Side-chain recognition between a minibinder and a bacterial DUF5615 protein

The target, a bacterial DUF5615 domain-containing protein: MRIFLDECIDWRLLRDIVGHDVKTARQMGWATIKNGELLVLAARSFDVFVTVDRNLSFQNSIGALQIAVIVLRAKSNRLSDLRPLVPGLLVLLETARPGEVLEVAAPG

The starting minibinder, 94 residues long: SIKEAVEKLKEIMEEVIERLKRELGAEYDPVLDMQLNNARLDKGDEAERAESEEELREILRDFGEDVLRMIELGYIPMSREKLKEILEEIIGLQ

The two are predicted to dock like this:
């Protein structure tokens, strides 16, 4: 799948998301774009938007977009807290559908 | 001692970040700051678990390579050659 990583996610996580084409906002030149507009832009070129932003103010409008959103719920945005979520992320990537919002959380 | 080497490694990483702040000025944004400091903290934690100075050199080298990679990922608006010069000066590698 074509996966877009929120720029606030530790870029080193790219190494753990094997089997997918992963890009960041910085690689696309979208660093100055607001979150709502960013999701709309990402939906044009990507299948999944991965974020740590738990406050998805545009969540009610996601159903009209051709992109899935996966929220990583970690203790912090440090790689050591994000990396344990990758196995669950990879599983959700197999079932993600356009317009869905899915979550991955650490056990406990 | 290895404990002194660990503290030196942390100081070196801090020096790299501070140099990047000076070189980039206004282009050093909060996202870049967060990404660099997260890497520094993670490498510091690895260094605390290292059993040899060779492991510490590997950890510091990996930090430098991660920082260089950030050019291609769009985080650091600097030429690769300039960043390599800075890293060589501060880290003393390659």
């Amino acid at each position: 799948m074509r996966i877009f990583l929120d720029e606030c996610i530790d870029w080193r996580l790219l190494r753990d998301i094997v089997g997918h084409d992963v890009k960041t906002a910085r690689q696309m030149g979208w660093a100055t774009i607001k979150n709502g507009e960013l999701l709309v832009l990402a939906a044009r070129s990507f299948d999944v938007f991965v974020t740590v932003d738990r406050n998805l103010s545009f969540q009610n409008s996601i159903g009209a977009l051709q992109i899935a959103v996966i929220v990583l719920r970690a203790k912090s945005n440090r790689l050591s807290d994000l990396r344990p979520l990758v196995p669950g992320l990879l599983v959700l990537l197999e079932t993600a559908r356009p317009g869905e919002v899915l979550e991955v959380a650490a056990p406990g | 001692s290895i404990k002194e080497a660990v503290e030196k490694l942390k100081e070196i990483m801090e020096e790299v970040i501070e140099r990047l702040k000076r070189e980039l000025g206004a282009e050093y944004d909060p996202v870049l700051d967060m990404q660099l400091n997260n890497a520094r903290l993670d490498k510091g934690d690895e260094a605390e678990r290292a059993e040899s100075e060779e492991e510490l050199r590997e950890i510091l080298r990996d930090f430098g390579e991660d920082v260089l990679r950030m050019i291609e990922l769009g985080y650091i608006p600097m030429s690769r050659e300039k960043l390599k010069e800075i890293l060589e000066e501060i880290i003393g590698l390659q």

The site on the target includes a loop from E7 to D10, the adjoining helical residues W11, R12 and R15, the pair R26 and Q27, and a stretch from N77 to S80. It is rich in arginine. The binder meets it with helices 2 and 3 and nearby loops. Every structure and binding outcome here comes from a predictive model, not from experiment. Each mutant is compared with the reference, the best design up to that point, and all swaps are in the binder.

L41→I + D66→G alters both helices. L41, in helix 2, rests against the target's R78, while D66, in helix 3, touches its W11 and forms a salt bridge with its R15. Predicted binding is greatly reduced, and the model finds no reliable pose. Glycine gives up the charge and favors helices poorly, but the isoleucine may share the blame.

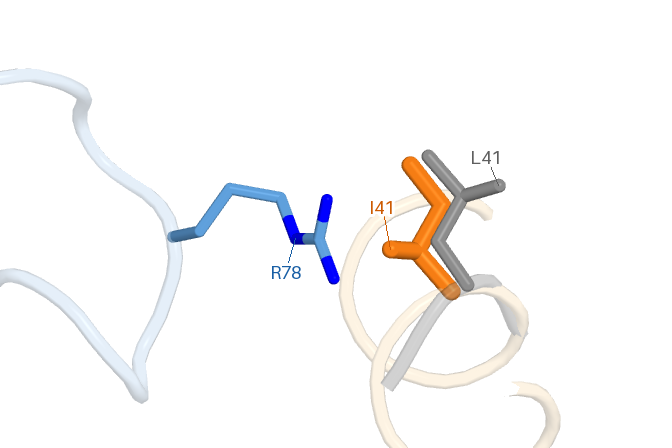
L41→I beside target R78, overlaid on the reference pose, with the old side chain gray, the new one orange and target residues blue. The close-ups each come from a single predicted structure, whose polar contacts are dashed; some don't hold up in repeat predictions, and the text doesn't count them.

In Q35→L + L73→Y, the glutamine of helix 2 hydrogen-bonds to the target backbone at E7, I9 and W11. The leucine of helix 3 lies against the target's W11 and Q27, with a main-chain hydrogen bond to the latter. This mutant is far less likely to bind, by the model, and cannot be placed with confidence. Leucine at 35 cannot supply the amide's hydrogen bonds, and tyrosine may be too bulky at 73.

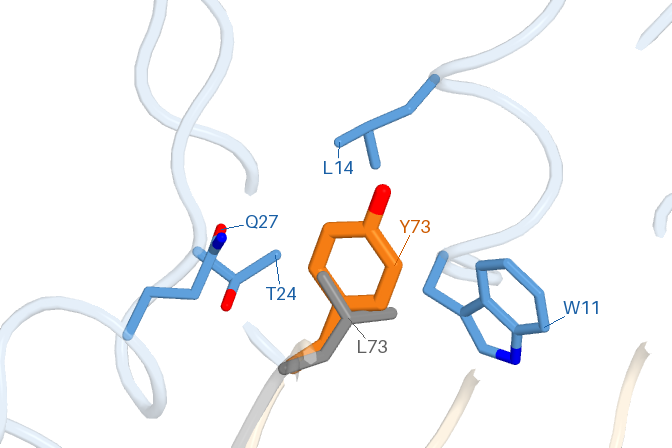
L73→Y with target W11, L14, T24 and Q27.

Q35→E changes that backbone-bonding glutamine alone. The swap is predicted to be severely damaging, with no dependable pose. Glutamate has nearly the same shape, but it cannot donate hydrogen bonds to backbone carbonyls, and it would bring a negative charge near the target's E7 and D10. Shape alone appears insufficient here.

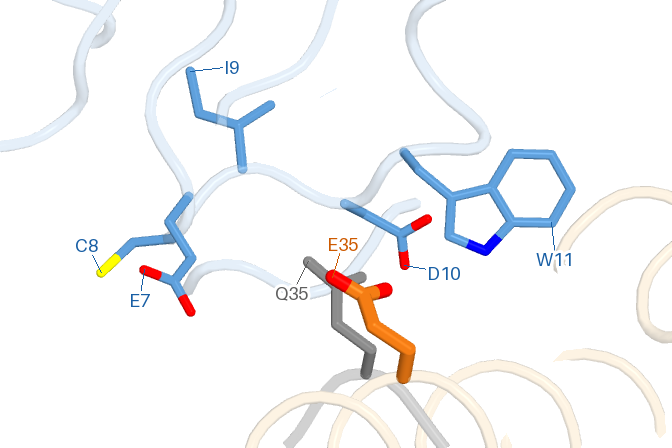
Q35→E with the target segment from E7 to W11.

D66→N + G74→T replaces the partner of target R15 and a loop glycine that only grazes target R26. The pair is predicted to diminish binding sharply, leaving the pose uncertain. Asparagine keeps the size of aspartate without its charge, while threonine may not adopt the glycine's backbone angles. Either could be responsible.

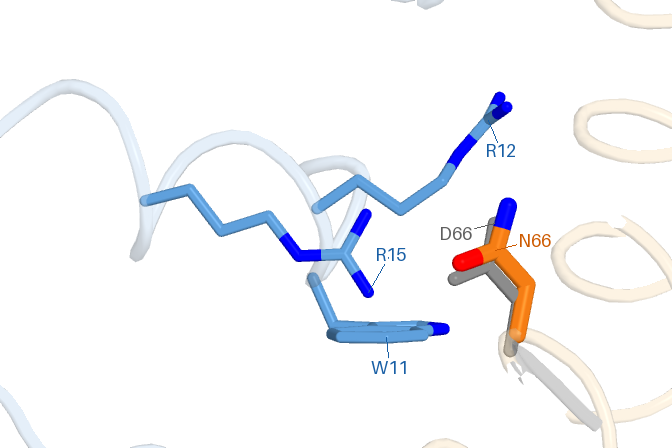
D66→N, overlaid on the reference pose, with target W11, R12 and R15.

V31→I + R69→E involves a helix 2 valine that contacts the target's E7 and R26, and a helix 3 arginine that lies on its W11, close to the like charge of its R15. Predicted binding is improved, and this mutant becomes the reference. I31 keeps the valine's partners. E69 stays on W11 and forms a salt bridge with R15, and the binder's Q35 now also leans on W11. Turning repulsion into attraction is the likeliest explanation, though neither swap is tested alone.

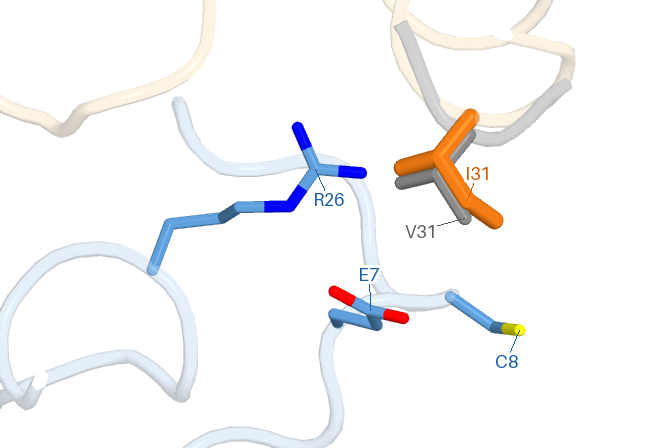
V31→I with target E7, C8 and R26.

In L41→P + Y75→L, the leucine now only brushes target R78, and the loop tyrosine lies against target W11 and R26. Binding is predicted to diminish. L75 keeps both partners and adds Q27, but P41 makes no lasting contact, and the binder's D42 loses its salt bridge to target R12. Proline may distort helix 2, and the missing aromatic ring may also matter.

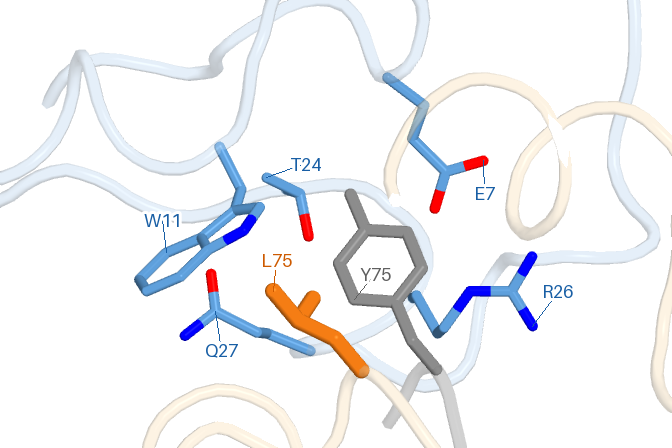
Y75→L with target E7, W11, T24, R26 and Q27.

Q35→V puts a small, branched side chain in place of the glutamine that bonds to the target's backbone and touches its D10 and W11. Predicted binding falls steeply, and no convincing pose emerges. Like leucine and glutamate, valine has no side-chain hydrogen-bond donor, which suggests that the amide anchors the interface.

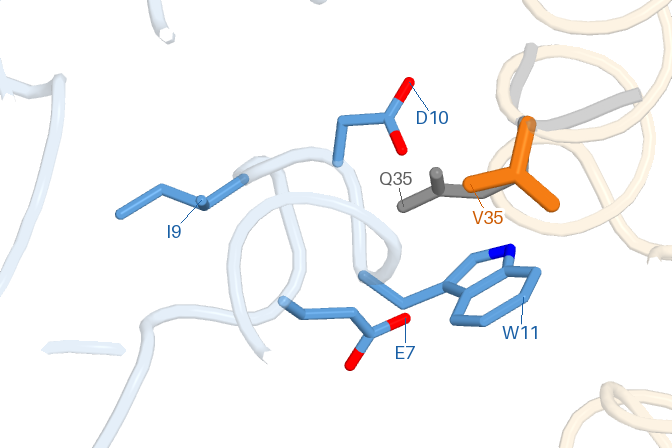
Q35→V with target E7, I9, D10 and W11.

D66→E lengthens the acid that touches target W11 and pairs with target R15. The mutant is less likely to bind, by the model. Yet E66 keeps both interactions and adds packing and a salt bridge with R12, so the contacts do not explain the loss. An extra salt bridge is no guarantee of a better design.

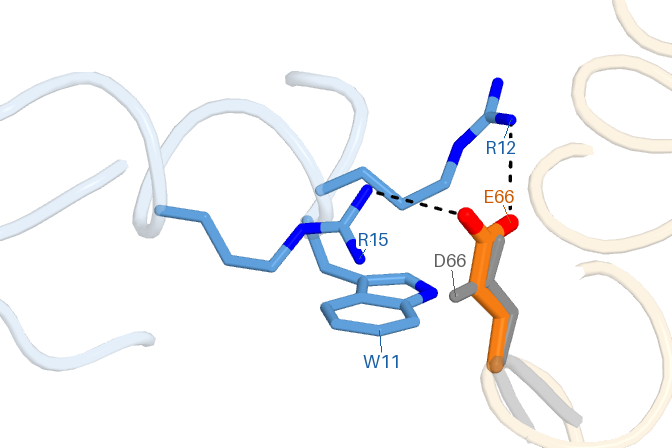
D66→E with target W11, R12 and R15.

D42→I concerns a helix 2 aspartate that bridges the target's R12 and R78 and hydrogen-bonds to its S80, while sitting near its acidic D10. The swap is predicted to be highly damaging, and the model cannot settle on a pose. Losing the polar network probably costs much more than relief from D10 repays.

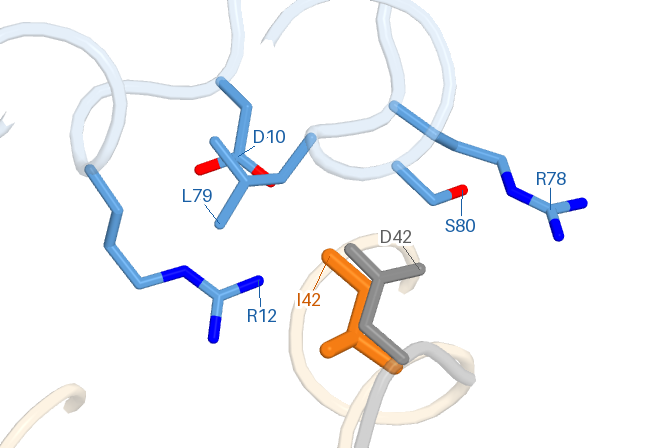
D42→I with target D10, R12, R78, L79 and S80.

D29→R + M70→F changes a loop aspartate paired with target R26 and a helix 3 methionine resting on target W11. Predicted binding is reduced. F70 spreads across D10, W11 and R12, but R29 now faces the like charge of R26, and the binder's D66 loses its hold on W11 and R15. The charge reversal, displacement by the larger ring, or both could account for this.

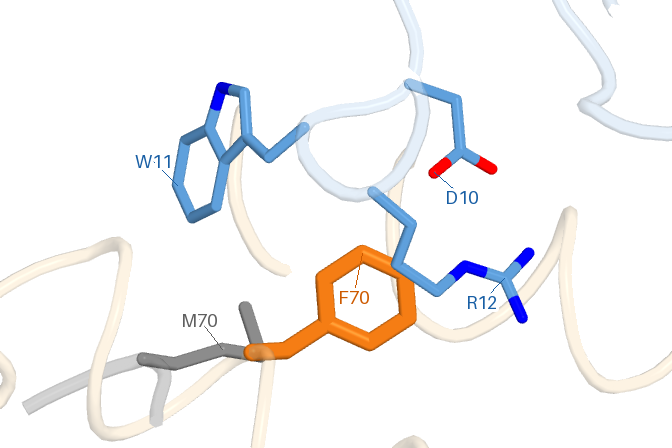
M70→F with target D10, W11 and R12.

D42→E + M70→L makes conservative swaps at the acid between target R12 and R78 and at the methionine on target W11. Together they are predicted to diminish binding. L70 still touches W11, and E42 keeps R12 and reaches L79, but it loses R78 and S80. The binder's Y75 also leaves W11. The longer acid may fit the network poorly, although the leucine's share is unknown.

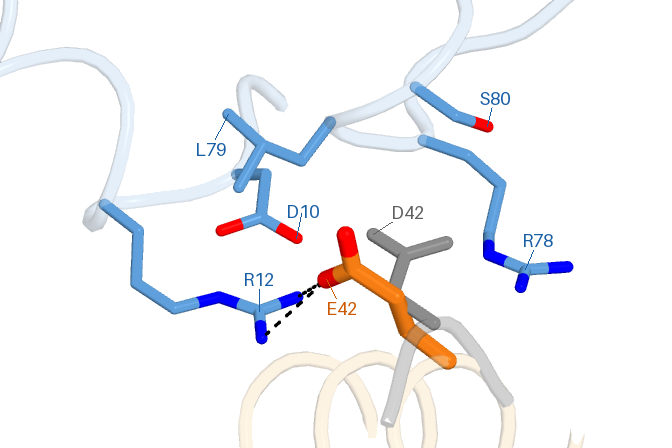
D42→E with target D10, R12, R78, L79 and S80.

With D66→I, a hydrocarbon replaces the aspartate beside target W11 and R15. The model rates this mutant less likely to bind. I66 packs against W11 and R12 but cannot form the R15 salt bridge. Since glutamate also falls short, the position seems to favor aspartate's short reach as well as its charge.

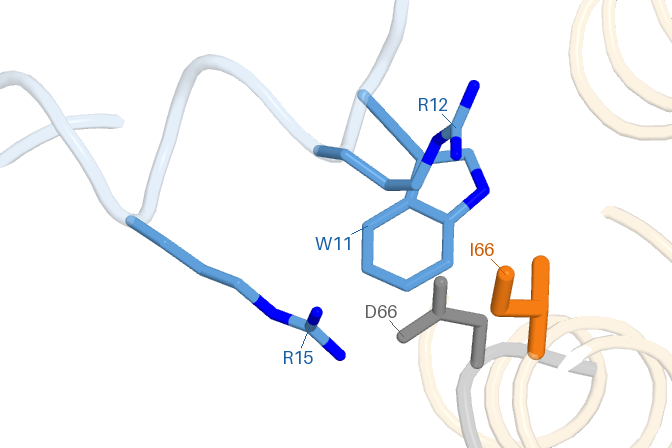
D66→I with target W11, R12 and R15.

L73→I moves the branch point of a side chain touching the target's W11, L14 and Q27. The swap is predicted to boost binding and is carried into the reference. I73 gives up L14 but retains W11, Q27 and the main-chain hydrogen bond. Elsewhere, the binder's D42 gains a hydrogen bond to the backbone of target S80, and its D66 slips off W11. The benefit may come from a subtle reseating of the binder, since the local contacts do not account for it.

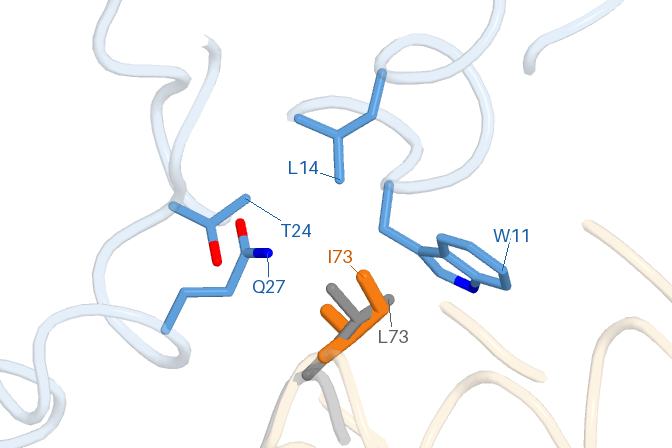
L73→I with target W11, L14, T24 and Q27.

A39→L + D66→E enlarges a helix 2 alanine at the fringe of target R12, along with the aspartate that now pairs with both R12 and R15. Predicted binding is reduced. L39 packs against R12 and E66 keeps both salt bridges, but the binder's D42 loses its hydrogen bonds to target S80. Glutamate at 66 is already unfavorable alone, so the leucine need not be at fault.

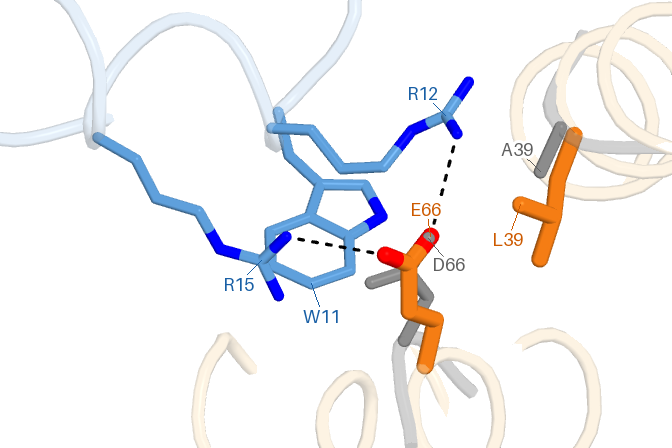
A39→L + D66→E with target W11, R12 and R15.

I12→L + K43→D combines a helix 1 position that has no regular target contact with a helix 2 lysine near the like charge of target R12. The combination is predicted to be advantageous, and the reference takes on both swaps. The binder's L12 stays clear of the target, and D43 only skims R12. Removing repulsion plausibly helps even without a new salt bridge, though an effect of the leucine on the binder's fold cannot be excluded.

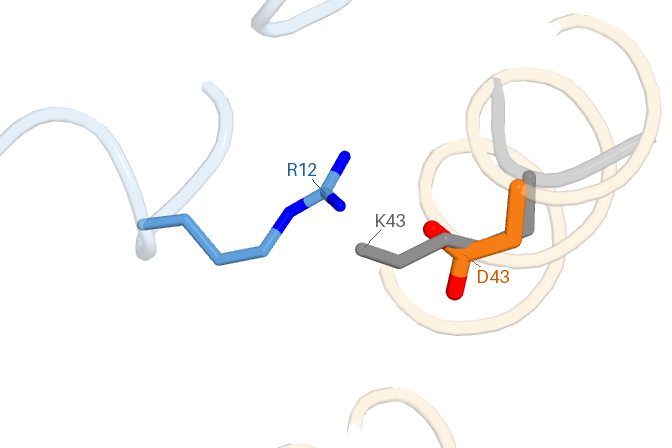
K43→D beside target R12.

I73→M offers a flexible chain in place of the isoleucine on target W11 and Q27. Predicted binding is essentially unchanged, and the reference keeps isoleucine. M73 touches both residues but lacks the main-chain hydrogen bond, while the binder's I31 regains contact with target R26. That bond appears dispensable in this setting.

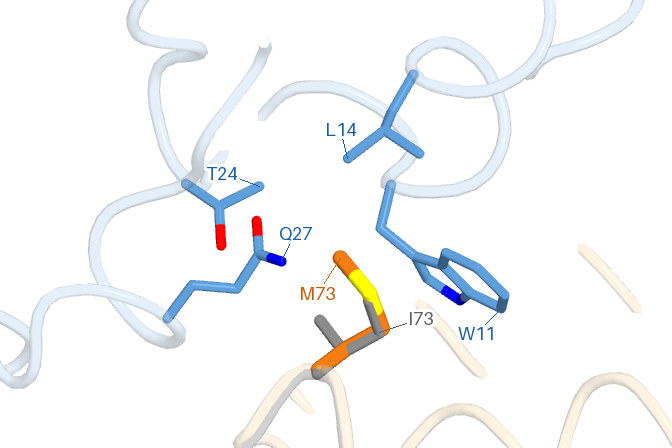
I73→M with target W11, L14, T24 and Q27.

I2→V shortens a helix 1 residue with no persistent target contact. It is predicted to be tolerated, with no clear gain, and is not retained. Valine likewise stays off the interface, which probably explains the indifference.

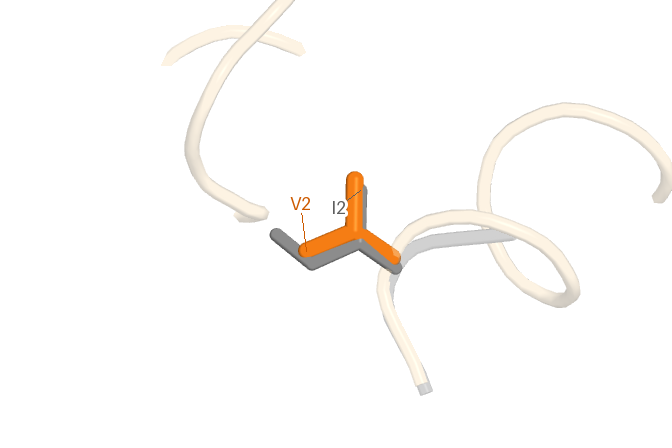
I2→V, with no target residue near enough to be drawn.

D42→W places a large ring where the aspartate engages target R12, R78 and S80. The mutant is much less likely to bind, by the model. W42 packs against R12, L79 and S80, but the salt bridges and hydrogen bonds at this position vanish, and the binder's N38 no longer packs against R78. As with isoleucine, nonpolar bulk seems a poor substitute for a compact carboxylate.

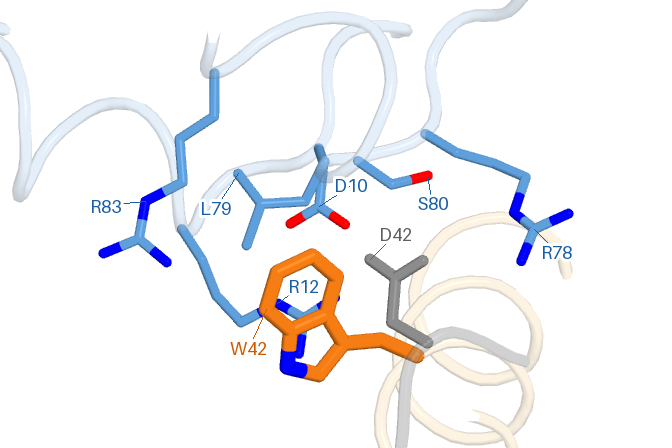
D42→W with target D10, R12, R78, L79, S80 and R83.

L41→K + Y75→Q makes polar the leucine on target R78 and the tyrosine on target W11 and R26. Predicted binding is strongly reduced. K41 scarcely reaches R78, Q75 keeps only a glancing contact with R26, and the binder's D42 loses its bonds to target S80. Lost packing and a positive charge near R78 are both plausible causes.

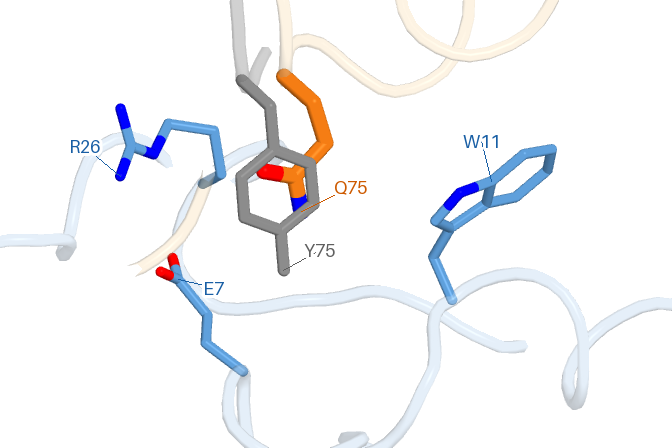
Y75→Q with target E7, W11 and R26.

The best design carries I12→L + V31→I + K43→D + R69→E + L73→I. It is far more likely to bind than the starting design, by the model, and its interface is confidently predicted.

Its sequence: SIKEAVEKLKELMEEVIERLKRELGAEYDPILDMQLNNARLDDGDEAERAESEEELREILRDFGEDVLEMIEIGYIPMSREKLKEILEEIIGLQ

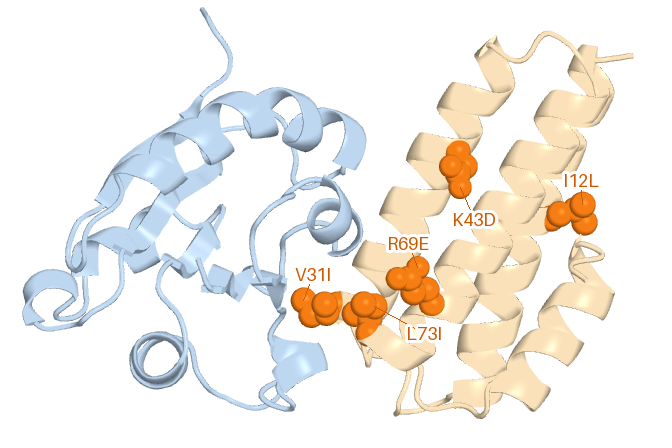
The final complex, with the target pale blue, the binder pale orange and side chains that differ from the start as orange spheres.

For this target, the predictions favor a binder with glutamine at 35 to bond to the exposed backbone, and aspartate at 42 to link the target's R12, R78 and S80. They favor aspartate at 66 and, on evidence from paired swaps, acids at 29, 43 and 69 facing the target's arginines. Around the target's W11, the preferred arrangement has methionine at 70, isoleucine or methionine at 73 and tyrosine at 75, with I31 and L41 of the binder packing on either flank; of these, only 73 is tested alone. The binder's M34, N38 and D45 also contact the target but are never varied. The predictions argue against losing the amide at 35, lengthening the acids at 42 and 66 or making them nonpolar, and placing positive charges near the arginines, even when a design gains other contacts.